User: The target is the TnsD family Tn7-like transposition protein from Vibrio harveyi.

Target sequence: MSQWRHHLRMVRRKRQERDLLQCYIQQHPNAFRTEIKTKCSAYMWLYKHDREWLYNQLPPAQLRHKKTPINWQARDLVVLTQLRSLKDEYTSISAIDRAVGGHSWLTKMKERFPLSHRYAKRLLVNR

Starting nanobody, numbered sequentially like the target: QVQLVESGGGVVQPGRSLRLSCAASGSDVVFDKSGWYRQAPGKQRELVASIELFSGKTNYADSVKGRFTISRDNSKNTMYLQMNSLKPEDTAVYYCYAYELDYYSGGTYERYNYWGQGTQVTVSS

The two are predicted to dock like this:
């Protein structure tokens, strides 16, 4: 029983980390592998537990950089993935924002985070 | 309870356009993959188009490539199918489809599938 639940939790974790990596790459289409390794939180977990898939997703090595505008849709997906890993009960959107390290993202900037704000409302208790 | 509600179907002449919409009635759901299927009378239901949430990857049936475009509006929790250069062969009932992955809790990974009731598209002279 517990071994089976552990296996299912690992499958769920793998999907969450894969989603984070894909979202990062979509937000930073010109990022080199070294940037992804240092700035994408999912990289190390995928390197340890899902390496073949990780390398199939990484861009080729390139020395090109472009300054890009903020991709708010990709940021929304990153925050959404973090919200999906929360397991506690929450009584306010502000508490959820703090739990994912937000700076009023889900309150004052909620129009930039429509997926994350919608999901955060599902986490509220007694509302 | 989450329900997918299609709209935008109708009767149009060949070569014209229609835009189908699919809205979720339970506004707090987030779908990991969504798309459109269609079924003509006497035929099997076929995939028309799909879009994945995180990758943005789209897939289209060969018969509609270049004419149909799937898109999402995340702020409205609504998916669209833009159907251009419609042909009589596109006549069918179009069904919205989506699934949600349950990341909650608990230990058991779950997939919840949702289907709309369908909207008729008729392309005739």
């Amino acid at each position: 029983m517990s071994q089976w639940r552990h296996h299912l939790r690992m499958v769920r974790r793998k999907r969450q980390e894969r989603d984070l990596l894909q979202c990062y790459i979509q937000q930073h289409p010109n990022a080199f592998r070294t940037e992804i390794k240092t700035k994408c939180s999912a990289y190390m977990w995928l390197y340890k537990h899902d390496r073949e898939w990780l390398y199939n997703q990484l861009p080729p090595a390139q020395l090109r950089h472009k300054k890009t505008p903020i991709n708010w849709q990709a940021r929304d997906l990153v925050v959404l993935t973090q919200l999906r890993s929360l397991k506690d009960e929450y009584t306010s959107i502000s508490a959820i924002d703090r739990a994912v390290g937000g700076h009023s993202w889900l309150t004052k900037m909620k129009e930039r985070f429509p997926l994350s704000h919608r999901y955060a409302k599902r986490l509220l208790v007694n509302r | 309870q989450v329900q997918l509600v299609e709209s935008g179907g109708g009767v149009v002449q060949p070569g014209r356009s229609l835009r189908l919409s699919c809205a979720a009635s339970g506004s707090d759901v987030v779908f990991d993959k969504s798309g459109w299927y269609r079924q003509a009378p006497g035929k099997q239901r076929e995939l028309v188009a799909s879009i994945e949430l995180f990758s943005g990857k789209t897939n289209y049936a060969d018969s509609v490539k270049g004419r149909f475009t799937i898109s999402r509006d995340n702020s409205k929790n609504t998916m669209y199918l833009q159907m251009n250069s419609l042909k009589p062969e596109d006549t069918a009932v179009y069904y919205c489809y989506a699934y949600e992955l349950d990341y909650y809790s608990g230990g058991t990974y779950e997939r919840y599938n949702y289907w709309g009731q369908g909207t008729q598209v008729t392309v005739s002279s």

All structures and binding outcomes here come from computation, not measurement.

In the model, do S27N in the binder's CDR1 and F54Y in CDR2 tighten or loosen the complex?

Advisor: They loosen the modelled complex, so the starting design stays. Neither version can be placed reliably on the target, leaving no contacts to explain the difference.

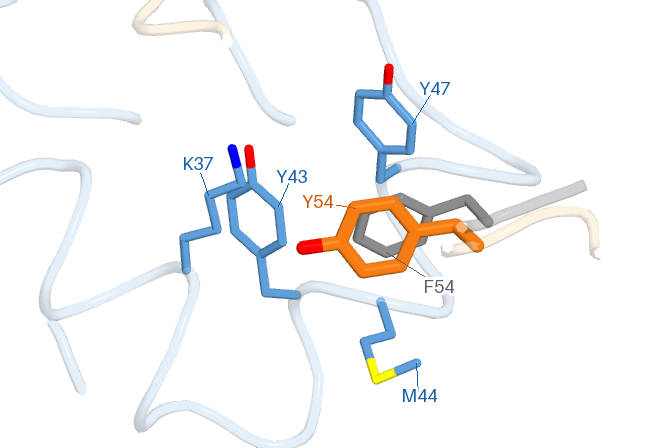
F54Y near target K37, Y43, M44 and Y47, with the old binder overlaid on the new pose (old side chain gray, new orange, target blue). Dashes in these pictures mark polar contacts in a single prediction; the text counts only contacts that most of the models share.

User: With D28E in CDR1 and Y103F in CDR3, will it bind worse?

Advisor: No, better, by prediction, and this becomes the best design so far. A credible pose emerges: binder E28 forms a salt bridge with target K121, and F103 rests against target Y119 and R122. Acid meets base and ring meets ring, though neither edit can be credited alone.

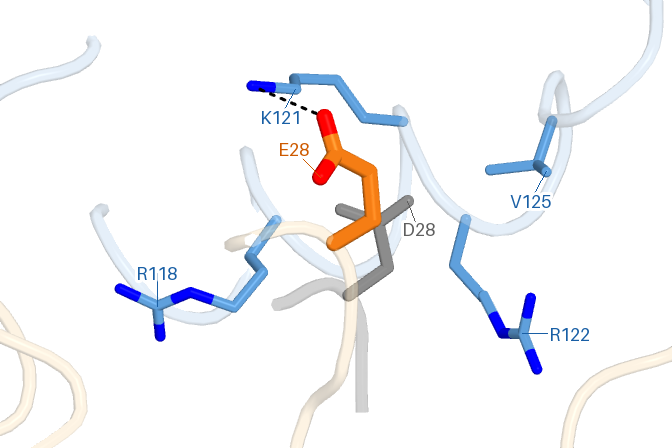
D28E with target R118, K121, R122 and V125.

User: E100D and L101Y in CDR3: good idea or bad idea?

Advisor: Bad idea; predicted binding drops. The shorter acid still pairs with target R122, and tyrosine covers target L80, R84 and Y119 as leucine did. Binder E28 and Y109 even add contacts, so the contacts don't explain the drop.

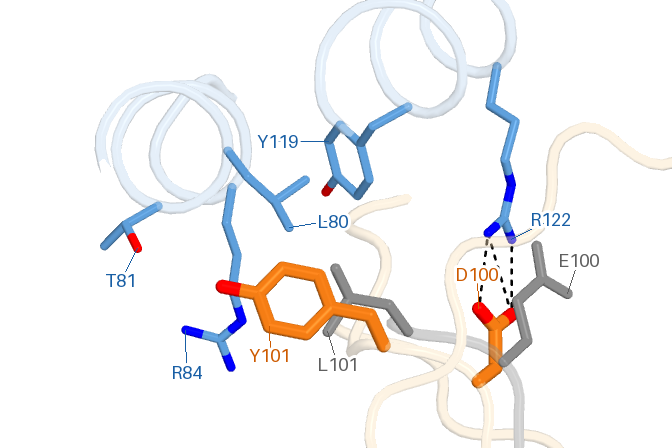
L101Y and E100D with target L80, T81, R84, Y119 and R122.

User: Do E28D, L101Y and CDR3's D102E tighten or loosen the complex?

Advisor: They loosen the modelled complex greatly, and its pose becomes uncertain. Binder E28 had paired with target K121, and D102 with target R84. Both stay acidic, so net charge isn't the cause.

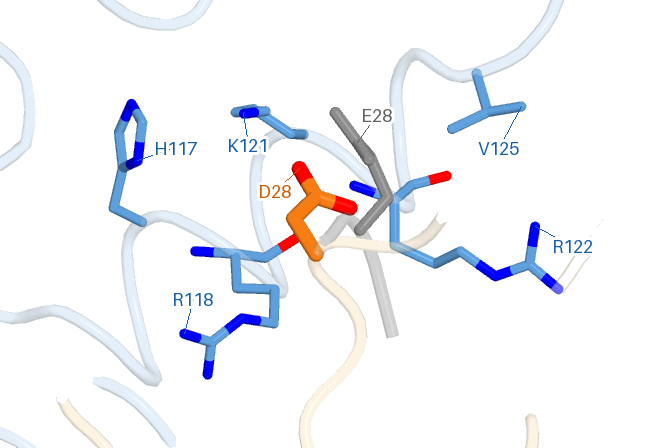
E28D overlaid on the earlier pose, with target H117, R118, K121, R122 and V125.

User: Will E28D and D102E with CDR3's S105K bind worse?

Advisor: No, the prediction is better, and all three carry forward. Binder K105 hydrogen-bonds to the backbone of target L124, where serine had no lasting contact, and D28 keeps the bridge to target K121. Binder E102 keeps a backbone hydrogen bond to target Y119 but loses the R84 bridge, and binder Y109 loses its bond to R84's backbone. Lysine's reach may compensate, but this trial also differs from the previous one by keeping L101.

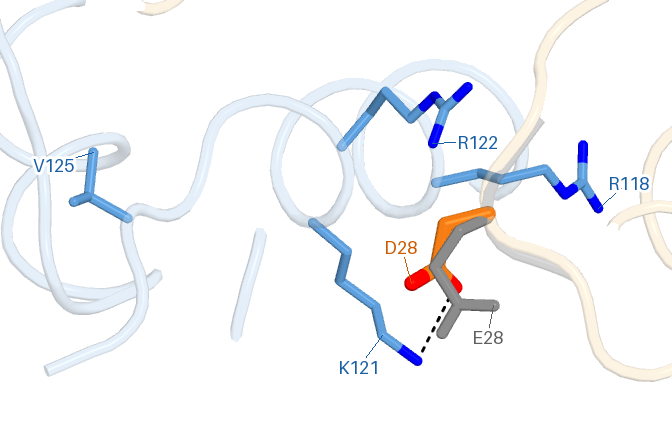
E28D with target R118, K121, R122 and V125.

User: L53N in CDR2 and Y104F in CDR3: good or bad idea?

Advisor: Bad idea; predicted binding plunges, with no dependable pose. Binder L53 sat against target L77 and L115, a greasy patch that probably suits asparagine poorly. Binder Y104, which lay along target K87, also loses its hydroxyl.

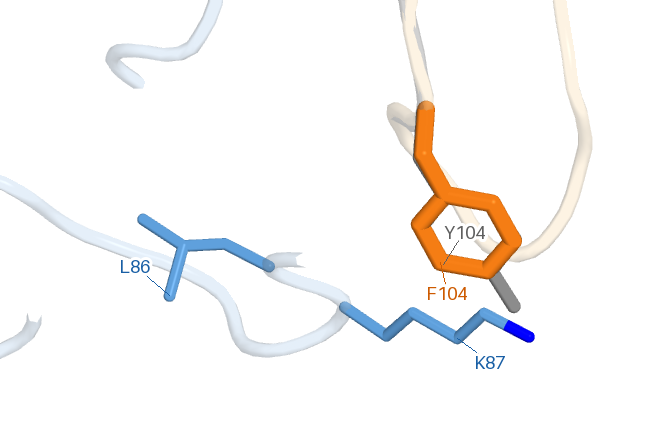
Y104F with target L86 and K87.

User: Do Y99R and L101Y in CDR3 tighten or loosen things?

Advisor: They tighten the modelled complex, giving a new best design so far. Binder position 99 makes no steady target contact either way, and Y101 keeps leucine's partners, target L80, R84 and Y119. Nearby, binder E102 gains a salt bridge to R84, while binder F54 shifts from R84 to target T81. L101Y featured in two unsuccessful trials, so its effect may depend on its neighbours.

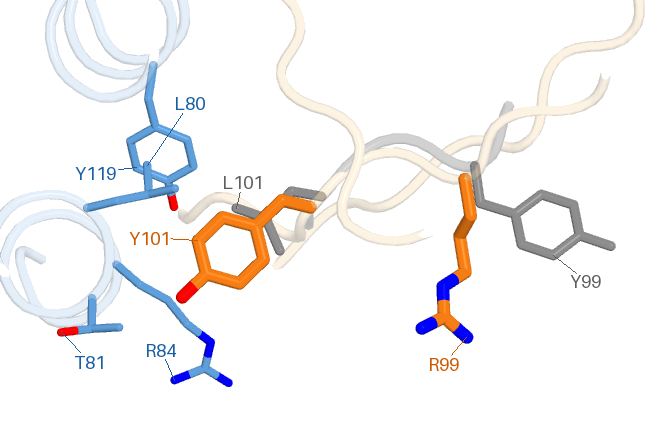
L101Y and Y99R with target L80, T81, R84 and Y119.

User: Will the L53F, F54L, F103W variant bind worse?

Advisor: Yes, far worse in the prediction, with no settled pose. Binder L53 and F54 covered target L77, L80, T81 and L115, while F103 met target Y119, R122 and L123. The replacements are all hydrophobic, which suggests shape matters too.

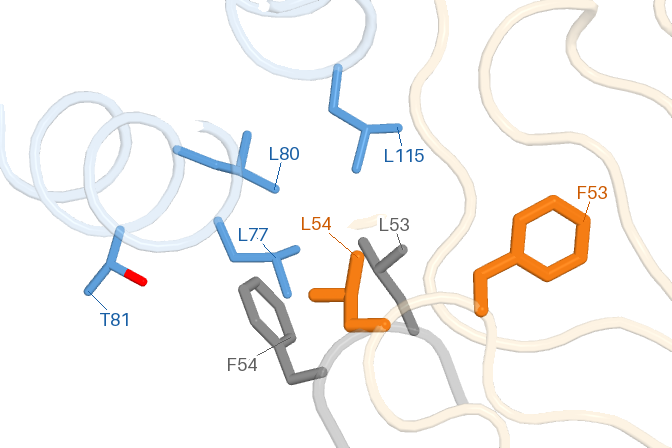
F54L and L53F with target L77, L80, T81 and L115.

User: Y104K and Y109Q in CDR3: good or bad idea?

Advisor: Bad idea; expected affinity falls sharply. Both binder tyrosines leaned on target K87, and Y109 also touched target R84 and hydrogen-bonded to its backbone. Q109 holds nothing steadily, and K104 brings a positive charge near R84, probably repelling it. New contacts from binder D28 to target R118 and R122 don't make up for this.

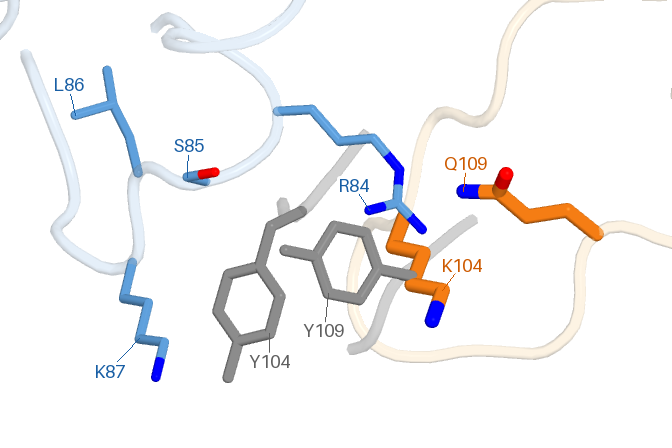
Y104K and Y109Q with target R84, S85, L86 and K87.

User: Do CDR1's V30Y, plus E102Q and Y104M, tighten or loosen the complex?

Advisor: They loosen it greatly in the model, leaving no trustworthy pose. Binder V30 nestled among target L115, R118 and Y119, where tyrosine may be too bulky. Q102 lacks the charge to pair with target R84, and M104 lacks the ring that met target K87.

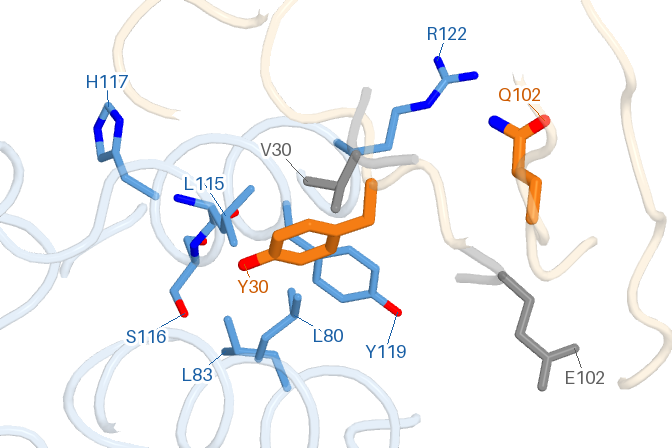
V30Y and E102Q overlaid on the earlier pose, with target L80, L83, L115, S116, H117, Y119 and R122.

User: Will F54I with E102A bind worse?

Advisor: Yes, it is predicted to bind worse. Isoleucine only grazes target L77, L80 and T81, which phenylalanine covered. Alanine keeps the backbone bond to target Y119 but gives up the R84 bridge, and binder V29 leaves target R122. Any of these losses could contribute.

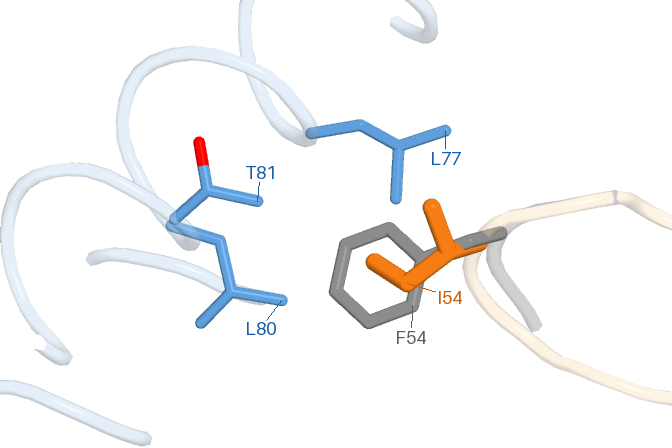
F54I with target L77, L80 and T81.

User: F54K and E102D: good or bad idea?

Advisor: Bad idea; computed binding drops steeply and the pose is unresolved. Lysine puts a charge where binder F54 met target L77, L80 and T81, a plausible penalty. Binder D102 bridged to target R84 in an earlier design, making it the less obvious suspect.

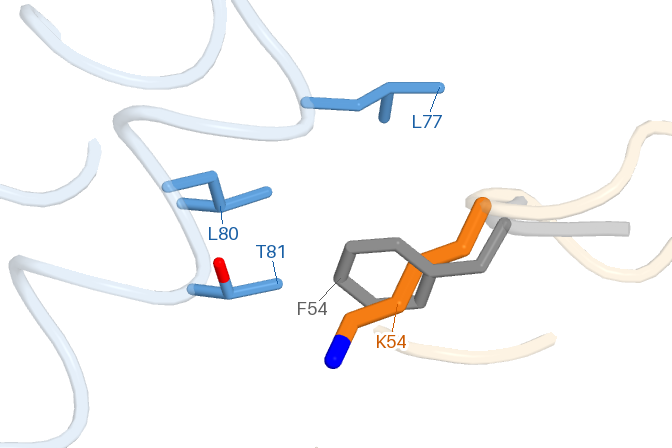
F54K overlaid on the earlier pose, with target L77, L80 and T81.

User: Do D28E and Y104N tighten or loosen the complex?

Advisor: They loosen the modelled complex considerably. Binder E28 keeps the bridge to target K121 and also touches R118. Binder N104 trades contact with target K87 for hydrogen bonds involving the backbone, to target R84, L86 and Y119. Meanwhile, binder E102 loses its Y119 bond and its snug fit against R84, and binder V29 leaves target R122. The new bonds seem to come at the loop's expense.

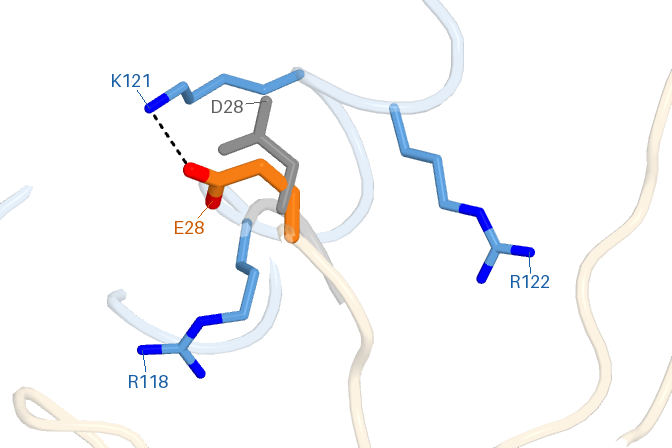
D28E with target R118, K121 and R122.

User: Will Y101L with F103Y bind worse?

Advisor: Yes, much worse by prediction. Both positions keep their partners, but binder E102 loses its bridge to target R84, and binder F54 slides from target T81 back to R84. This undoes the shift seen with Y99R and L101Y although R99 remains, suggesting Y101 supports that arrangement. The added hydroxyl at 103 may also cost something.

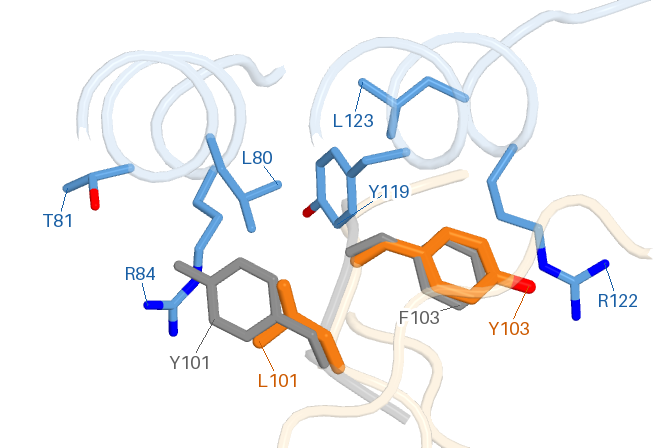
Y101L and F103Y with target L80, T81, R84, Y119, R122 and L123.

User: L53I, E100A and CDR3's Y114E: good or bad idea?

Advisor: Bad idea; predicted affinity falls a long way, with no clear pose. Alanine cannot replace binder E100's salt bridge to target R122, and isoleucine may fit target L77 and L115 less well than leucine. Binder Y114 only brushed R122, so its part is unclear.

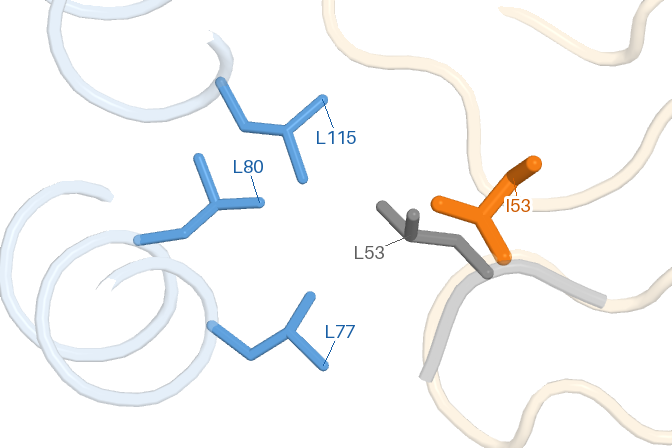
L53I overlaid on the earlier pose, with target L77, L80 and L115.

User: Do D28W, F103D and Y109D tighten or loosen the complex?

Advisor: They loosen it greatly in the model, which finds no convincing pose. Tryptophan cannot form a salt bridge with target K121, and the aspartates replace rings that lay against target Y119, R122, L123, R84 and K87. Even on this basic surface, acids may be poor substitutes for aromatic packing.

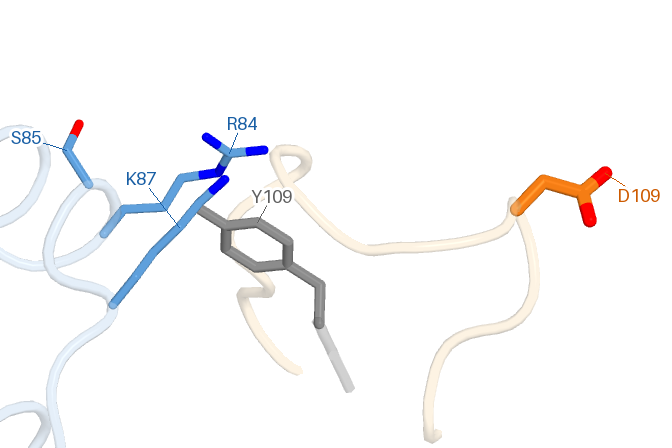
Y109D overlaid on the earlier pose, with target R84, S85 and K87.

User: Will the V30M, F54S, Y104Q variant bind worse?

Advisor: Yes, far worse in the prediction, and its placement is unreliable. Methionine is longer than the valine beside target L115, R118 and Y119, while serine and glutamine remove the rings facing target L77, L80, T81 and K87. Their separate effects are unknown.

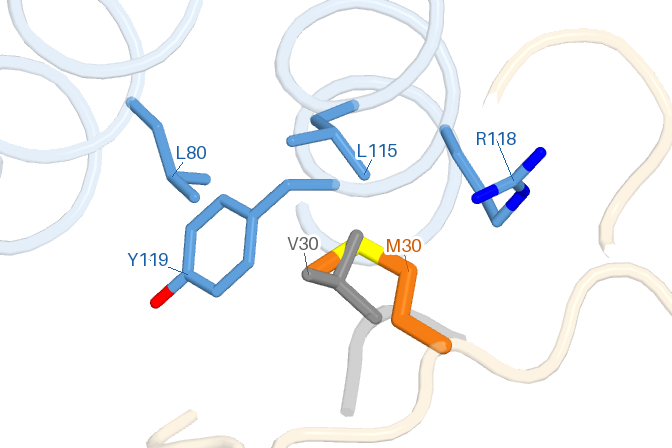
V30M with target L80, L115, R118 and Y119.

User: Which design is best overall, and what does this target want?

Advisor: The best carries Y99R, L101Y, D102E, Y103F and S105K, with position 28 back at aspartate. It is predicted to bind far better than the start, with a moderately confident interface.

Final sequence: QVQLVESGGGVVQPGRSLRLSCAASGSDVVFDKSGWYRQAPGKQRELVASIELFSGKTNYADSVKGRFTISRDNSKNTMYLQMNSLKPEDTAVYYCYAREYEFYKGGTYERYNYWGQGTQVTVSS

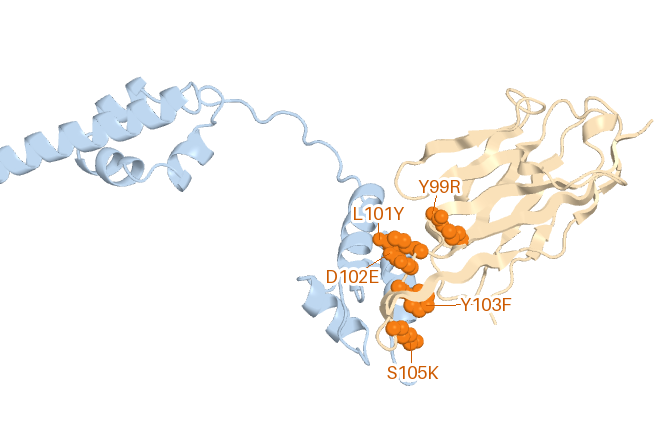
The final complex, target pale blue and binder pale orange, with side chains that differ from the start as orange spheres.

The predictions favor a hydrophobic centre bordered by acids on this mostly helical site. Binder V30, L53 and F54 cover target L77, L80, T81, L115 and Y119, while the rings of binder Y101 and F103 flank Y119. Acids at binder 28, 100 and 102 pair with target K121, R122 and R84, respectively.

At the edge, binder Y104 and Y109 lie against target K87, and binder K105 bonds to the backbone of target R122 and L124. The binder's framework residues N74, S75 and N77 add contacts around target P114, L115 and R118.

The predictions disfavor polar or reshaped side chains at binder 53 and 54, larger ones at 30, replacing the tyrosines at 104 and 109, removing the paired acids, and placing lysine at 104 near target R84. Every trial combined edits, so these preferences are inferences about each position.